The target is a tetratricopeptide repeat protein from Dyella, or possibly one domain of it.

Target sequence: MNPLAHSCDQTVIDRISALMQTSDSQALAAIDEAIAQWPSDTRLHLLRGAIFGHLARFDEARHALSRAVALDPDFAMARFMLGQLEIQSGHPTDALVVLQPLAEHGQDDAIRLFAAGLIDLLQNRLSTAAKFLRAGLNASPAYPALEPYIHSVLNGIGDAAGKRDSNVSPDLEIDQQANHLLLGDYLRSKH

Starting minibinder: MFDELLEKFEESLKKASEEIKKGDFSNLDDPEMFELWKRILLKSPGMVDFFKVAALGYIKDFS

Predicted starting complex, target first:
């Protein structure tokens, strides 16, 4: 929905992207100027939210990312970033609410699989969370920019599972008790 | 017009959040689970730049 304005030229986006690598204040000024001209270009709201999230200005990031999602409810990256923001700011219920639509359709693109993994992580379903995150890393098309983040989450899940097992024999193949619980949760979450 | 869309989105989030708080997601209030999620998410240098890397990577791949 963009009845009065067009998306901004790629040269504007390229300039903002370059500024984001050198000066957040100059990038924000350029974004605000661009939004004044193209208020419904969802890319501008995504970039604004990214800068505020990077600066840990969480309320401002939430408003920008919420505007991106409000303008395009199917903007998967904006929802994904908003969900991550809510987790980092201590709002796991809001994160679940924002991420849930990404997982509801059984879509197999990478962002939706990553979102399903984060949803299961929020619900302490570590084994199925890891399975969804790995599936997202193997999806086509890939999202290479997110791979380091997803690998760090997978490493964190592995460390958490290993710490629960470190007080037990090292011979245990995997956390069988946690896998049993997570498998049951996985079957229920799939319906 | 755009303010109306944002208001509708925020209201739908508020309603959905209230319904989740009434349901079987009680472990979302558990401080130990919250500290676990923070620990998982803060372990990597990639998390320092998550928001910029995600957004710029998306723009690069989809522009």
């Amino acid at each position: 929905m963009n009845p009065l304005a067009h998306s901004c030229d790629q040269t504007v986006i390229d300039r903002i992207s370059a500024l984001m690598q050198t000066s957040d204040s100059q990038a924000l000024a350029a974004i605000d100027e661009a939004i004044a001209q193209w208020p419904s270009d969802t890319r501008l709201h995504l970039l604004r939210g990214a800068i505020f999230g990077h600066l840990a200005r969480f309320d401002e990031a939430r408003h920008a990312l919420s505007r991106a999602v409000a303008l395009d409810p199917d903007f998967a990256m904006a929802r994904f970033m908003l969900g991550q923001l809510e987790i980092q700011s201590g709002h796991p219920t809001d994160a679940l609410v924002v991420l849930q639509p990404l997982a509801e359709h059984g879509q197999d693109d990478a962002i939706r699989l990553f979102a399903a993994g984060l949803i299961d992580l929020l619900q302490n379903r570590l084994s199925t969370a890891a399975k969804f995150l790995r599936a997202g890393l193997n999806a086509s098309p890939a999202y290479p920019a997110l791979e380091p983040y997803i690998h760090s989450v997978l490493n964190g899940i592995g460390d958490a599972a290993g710490k629960r097992d470190s007080n037990v024999s090292p011979d245990l193949e995997i956390d069988q008790q946690a896998n049993h619980l997570l498998l049951g949760d996985y079957l229920r979450s799939k319906h | 017009m755009f303010d109306e869309l944002l208001e509708k989105f925020e209201e739908s989030l508020k309603k959905a959040s209230e319904e989740i708080k009434k349901g079987d997601f009680s472990n979302l209030d558990d401080p130990e689970m919250f500290e676990l999620w923070k620990r998982i998410l803060l372990k990597s240098p990639g998390m320092v730049d998550f928001f910029k890397v995600a957004a710029l990577g998306y723009i690069k791949d989809f522009s």

Every structure and outcome here is a computed prediction, and none comes from an experiment.

The first candidate swaps V to T at position 48, in the binder's third helix, where valine only grazes the target's H54. Predicted affinity is about the same, so the starting design remains the running best. Threonine grazes H54 too, and such a marginal contact probably cares little whether it meets a methyl or a hydroxyl.

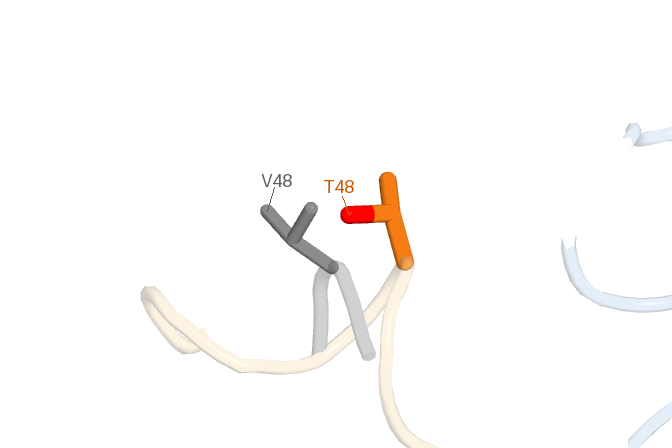
V to T at position 48, with no target residue near enough to draw; close-ups show old side chains in gray, new ones in orange and target residues in blue. In every panel, a dashed line is a polar contact in that particular model; the text goes by what most predictions agree on, which may be fewer bonds.

Next comes K to L at position 38, a second-helix lysine with no lasting hold on the target. The modelled interface is essentially unchanged in quality, and the swap is set aside. Leucine just brushes the target's I87 and Q88, apparently burying too little surface to matter.

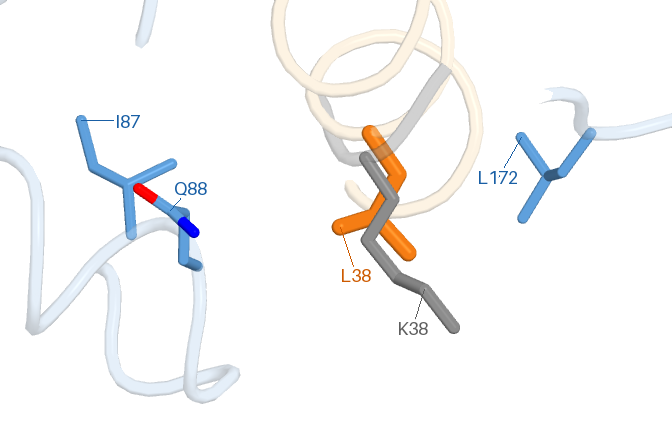
K to L at position 38, with target residues I87, Q88 and L172.

In the first helix, S to N at position 17 replaces a serine that hydrogen-bonds to the target's D94. This is expected neither to help nor to hurt, and serine stays. Asparagine makes the same bond, suggesting that either small polar side chain serves, although the salt bridge from binder D3 to target R67 disappears.

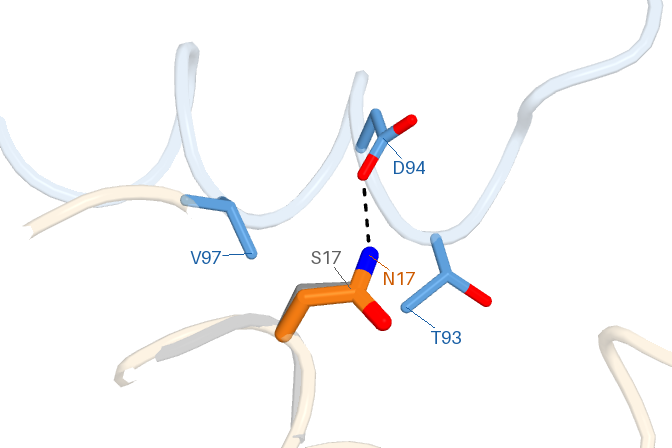
S to N at position 17, with target residues T93, D94 and V97.

Another candidate combines S to N at position 17 with K to L at position 38, replacing both the partner of D94 and the unengaged lysine. It is predicted to bind about as well as the running best and is not kept. N17 holds D94 and leans on the target's V97, while L38 meets target L182. The D3 salt bridge is again lost, so gains and losses may cancel.

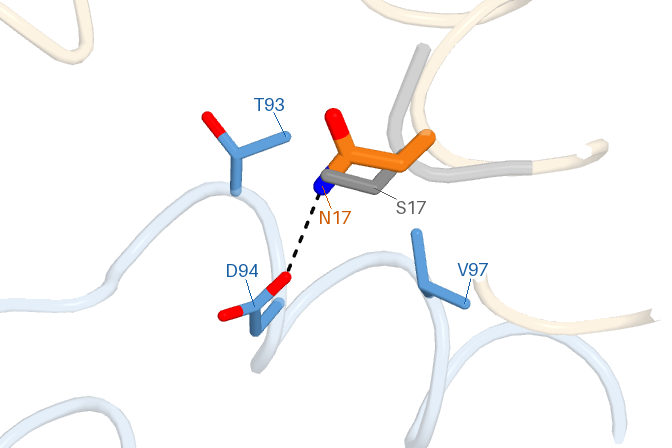
S to N at position 17, with target residues T93, D94 and V97.

G to S at position 23 is paired with W to F at position 37. The loop glycine has no regular contact, while the second-helix tryptophan lies against the target's P92, L121 and L122 and hydrogen-bonds to the L121 backbone. Predicted affinity is much higher, and this becomes the running best.

The binder settles into a new position, with F37 against the target's G156 and A160 and the S23 backbone bonded to target K163. Its first helix moves too: F2 leaves P39, S40 and L71 for a backbone hydrogen bond with Q21, F9 reaches Y149, and L13 reaches P148. The smaller ring may fit well over glycine and alanine, and serine may restrict the loop, but neither swap can be credited alone.

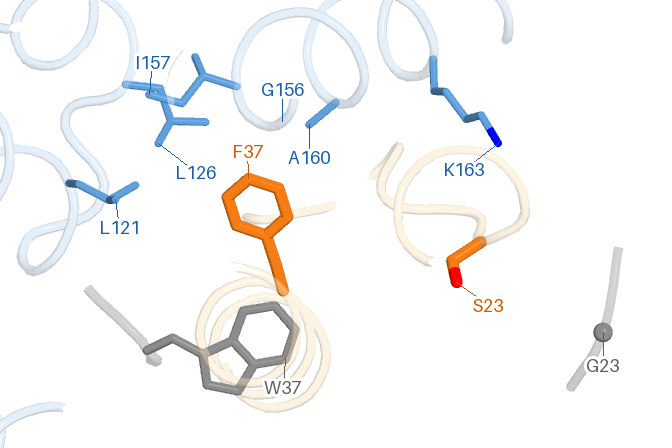
W to F at position 37 and G to S at position 23, with target residues including L121, G156, A160 and K163.

From this design, the first helix takes L to E at position 5 and I to P at position 20. The leucine rests against the target's Q21, and the isoleucine skims G156, D159 and K163. The modelled interface deteriorates sharply, and both swaps are dropped. E5 only grazes target A70, P20 has no stable partner, and the helix loses its new contacts at F2, F9 and L13. The added charge or proline's tendency to break helices could be responsible.

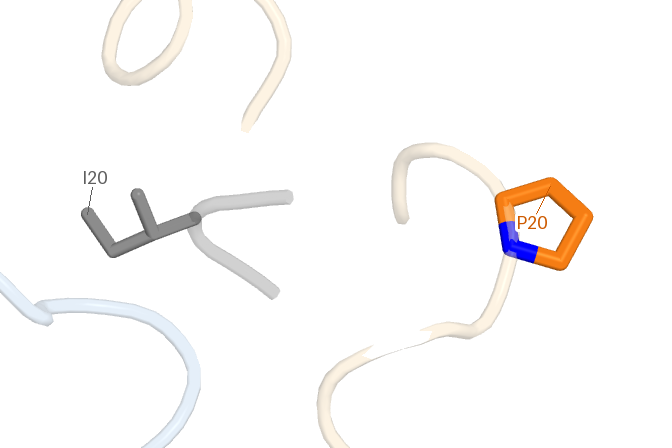
I to P at position 20, with no target residue near enough to draw.

F to Q at position 9 replaces the first-helix ring that lies against the target's Y149. The swap is computed to be strongly unfavorable, so phenylalanine stays. Glutamine finds no consistent partner, and binder F34 also loses target L122. A flexible amide is probably a poor substitute for an aromatic face here.

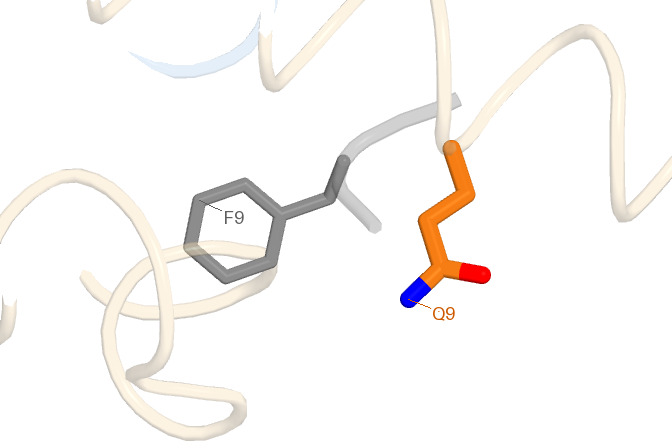
F to Q at position 9, with no target residue near enough to draw.

In the second helix, F to V at position 34 changes a residue that covers the target's L122 and N124. This candidate is predicted to bind far worse and is discarded. Valine sits by target G90 and P92 instead, and the first helix slides back toward S66, R67 and L71, its partners in the starting design. The large ring seems to help hold the newer arrangement.

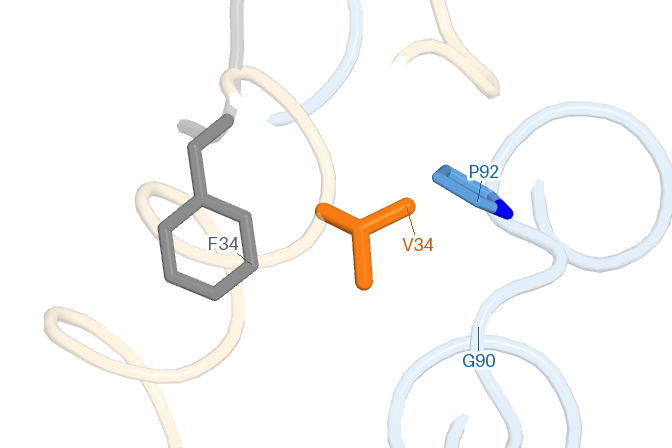
F to V at position 34, with target residues G90 and P92.

The following candidate makes F to I at position 34 and V to K at position 48, where valine now nestles against the target's H54 and F58. Predicted affinity is much lower, and the running best stands. I34 trades L122 and N124 for P92, K48 makes a backbone hydrogen bond with H54, and the first helix slips back again. The resemblance to valine at position 34 suggests that short, branched side chains suit it poorly, though the lysine may share the blame.

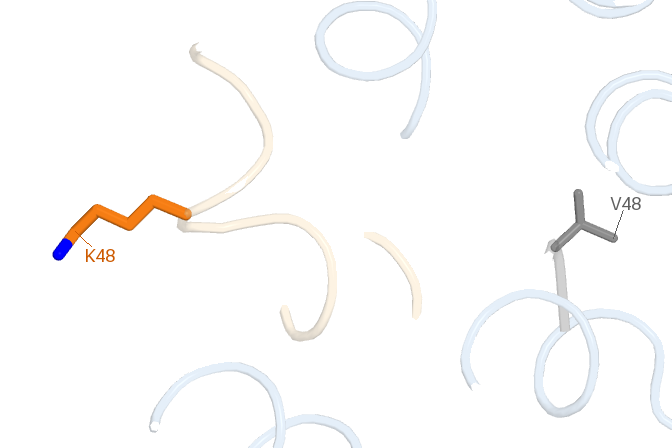
V to K at position 48, with no target residue near enough to draw.

L to W at position 42 enlarges a second-helix residue that sits among the target's I87, L121 and Y149 and bonds to Q84 through its backbone. The swap is expected to hurt badly and is not carried forward. Tryptophan keeps no reliable contact, and the displaced binder loses its backbone bonds to target K163. The likely cause is too much bulk for a space that leucine fits.

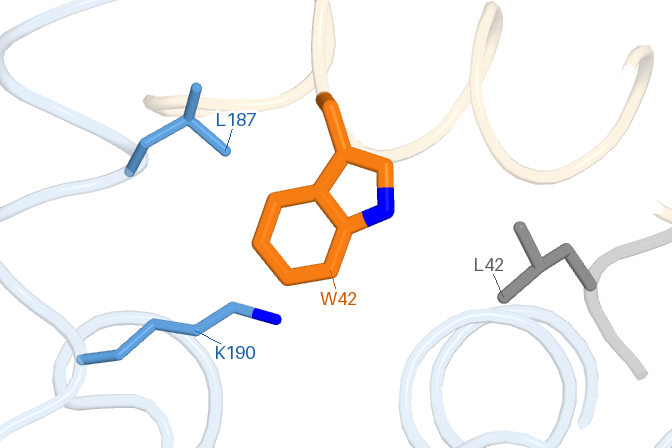
L to W at position 42, with target residues L187 and K190.

S to E at position 26 alters a loop residue at the fringe of the target's K163 and R164. The result is computed to be markedly unfavorable, and serine is retained. Glutamate forms no lasting salt bridge with either positive residue. The binder moves, and its K21, S23 and L28 lose backbone bonds to target K163 and N124, hinting that loop shape matters more here than matching charges.

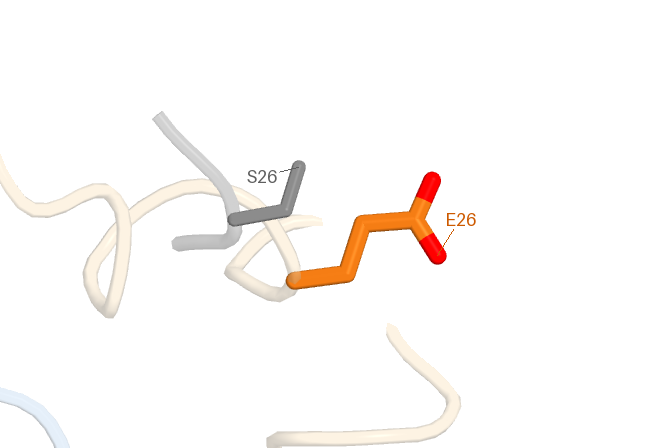
S to E at position 26, with no target residue near enough to draw.

L to K at position 5 revisits the leucine beside the target's Q21. The modelled interface deteriorates greatly, so leucine remains. Like glutamate before it, lysine only grazes A70, and the first helix withdraws from Q21, P148 and Y149. With both charges giving a similar picture, the loss of a hydrophobic side chain is a plausible common cause.

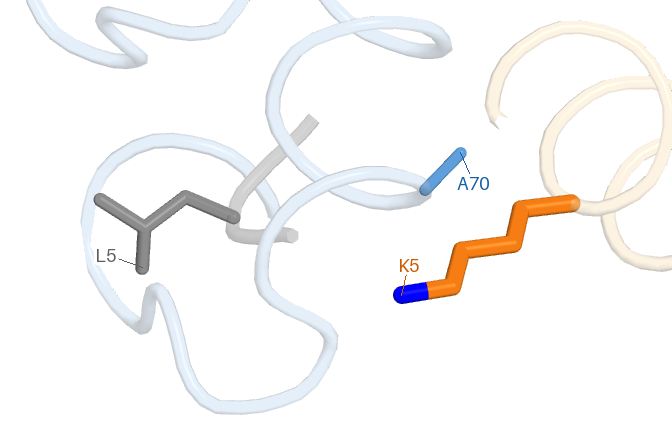
L to K at position 5, with target residue A70.

K to L at position 38 is tried on the current running best, in which the lysine lies against the target's L122. This candidate is predicted to bind better and becomes the running best. Leucine touches both L121 and L122. The same swap made little difference earlier, so it probably pays off only once the binder's position brings it against this hydrophobic patch.

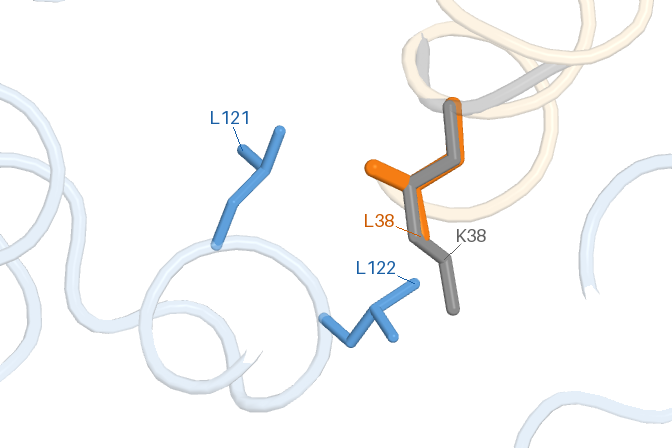
K to L at position 38, with target residues L121 and L122.

L to Q at position 13 changes a first-helix residue tucked against the target's P148, Y149 and S152. Predicted affinity is far lower, and the swap is dropped. The binder docks in a different way, with glutamine beside target V97. As at position 9, a polar amide seems unable to anchor this helix.

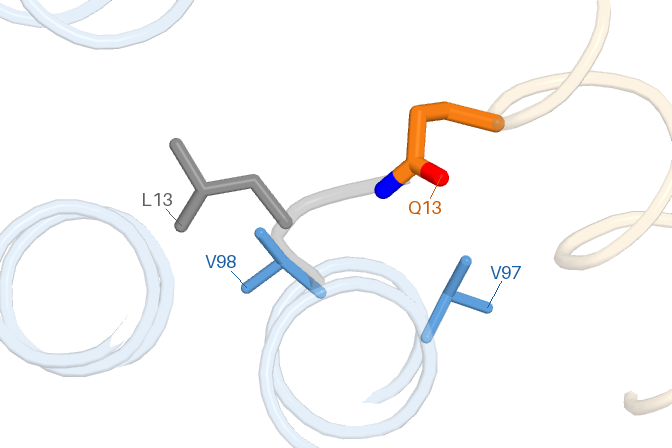
L to Q at position 13, with target residues V97 and V98.

In the third helix, L to R at position 56 replaces a leucine lying across the target's S17, M20 and Q21. This is expected to hurt severely, and the running best is unchanged. Arginine hydrogen-bonds to S17 and Q21 and still touches M20, but the binder shifts, separating its F2 from Q21, A54 from M77 and D61 from P144. The new bonds may not repay that disruption and the cost of partly burying a charge.

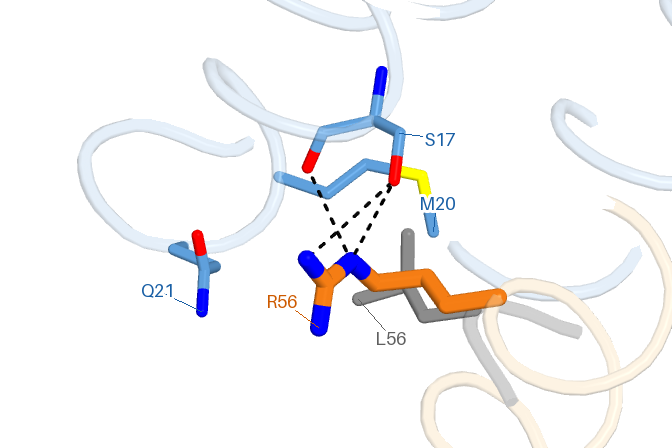
L to R at position 56, with target residues S17, M20 and Q21.

The best design overall carries G to S at position 23, W to F at position 37 and K to L at position 38. It is predicted to bind far better than the start, with a confidently modelled interface.

Final sequence: MFDELLEKFEESLKKASEEIKKSDFSNLDDPEMFELFLRILLKSPGMVDFFKVAALGYIKDFS

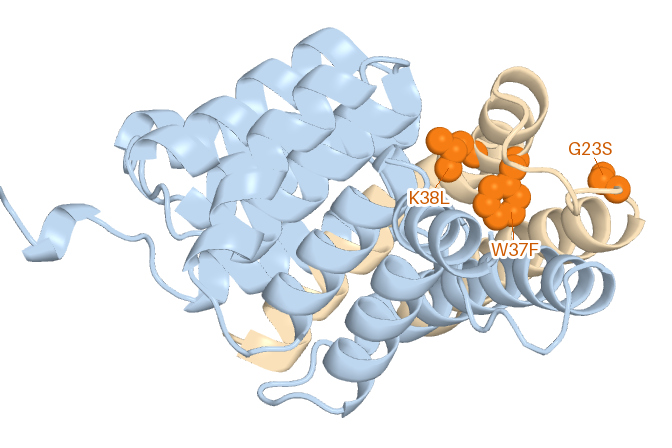
The final complex, with the target in pale blue, the binder in pale orange and side chains that differ from the start as orange spheres.

Against this target, the predictions favor well-fitted hydrophobic side chains on all three binder helices. In the first, F9 and L13 cover the target's surface around P148 and Y149, and position 5 does best with leucine. The second favors a ring at position 34 against target L122 and N124, leucine at 38 against L121 and L122, and leucine at 42 among I87, L121 and Y149. F37, supported only together with S23, lies over target G156 and A160.

In the third helix, L56 rests on target M20 and its neighbors. Binder F50 and F51 surround target M81 and Q84, and K52 forms a salt bridge with D24, though these positions are never varied. The loop favors a small serine at position 26, whose backbone bonds to target R164.

The predictions argue against charge at positions 5, 26 and 56, polar amides at 9 and 13, short branched residues at 34 and extra bulk at 42. They favor side chains that preserve the placement of the whole binder over those that add a local hydrogen bond at its expense.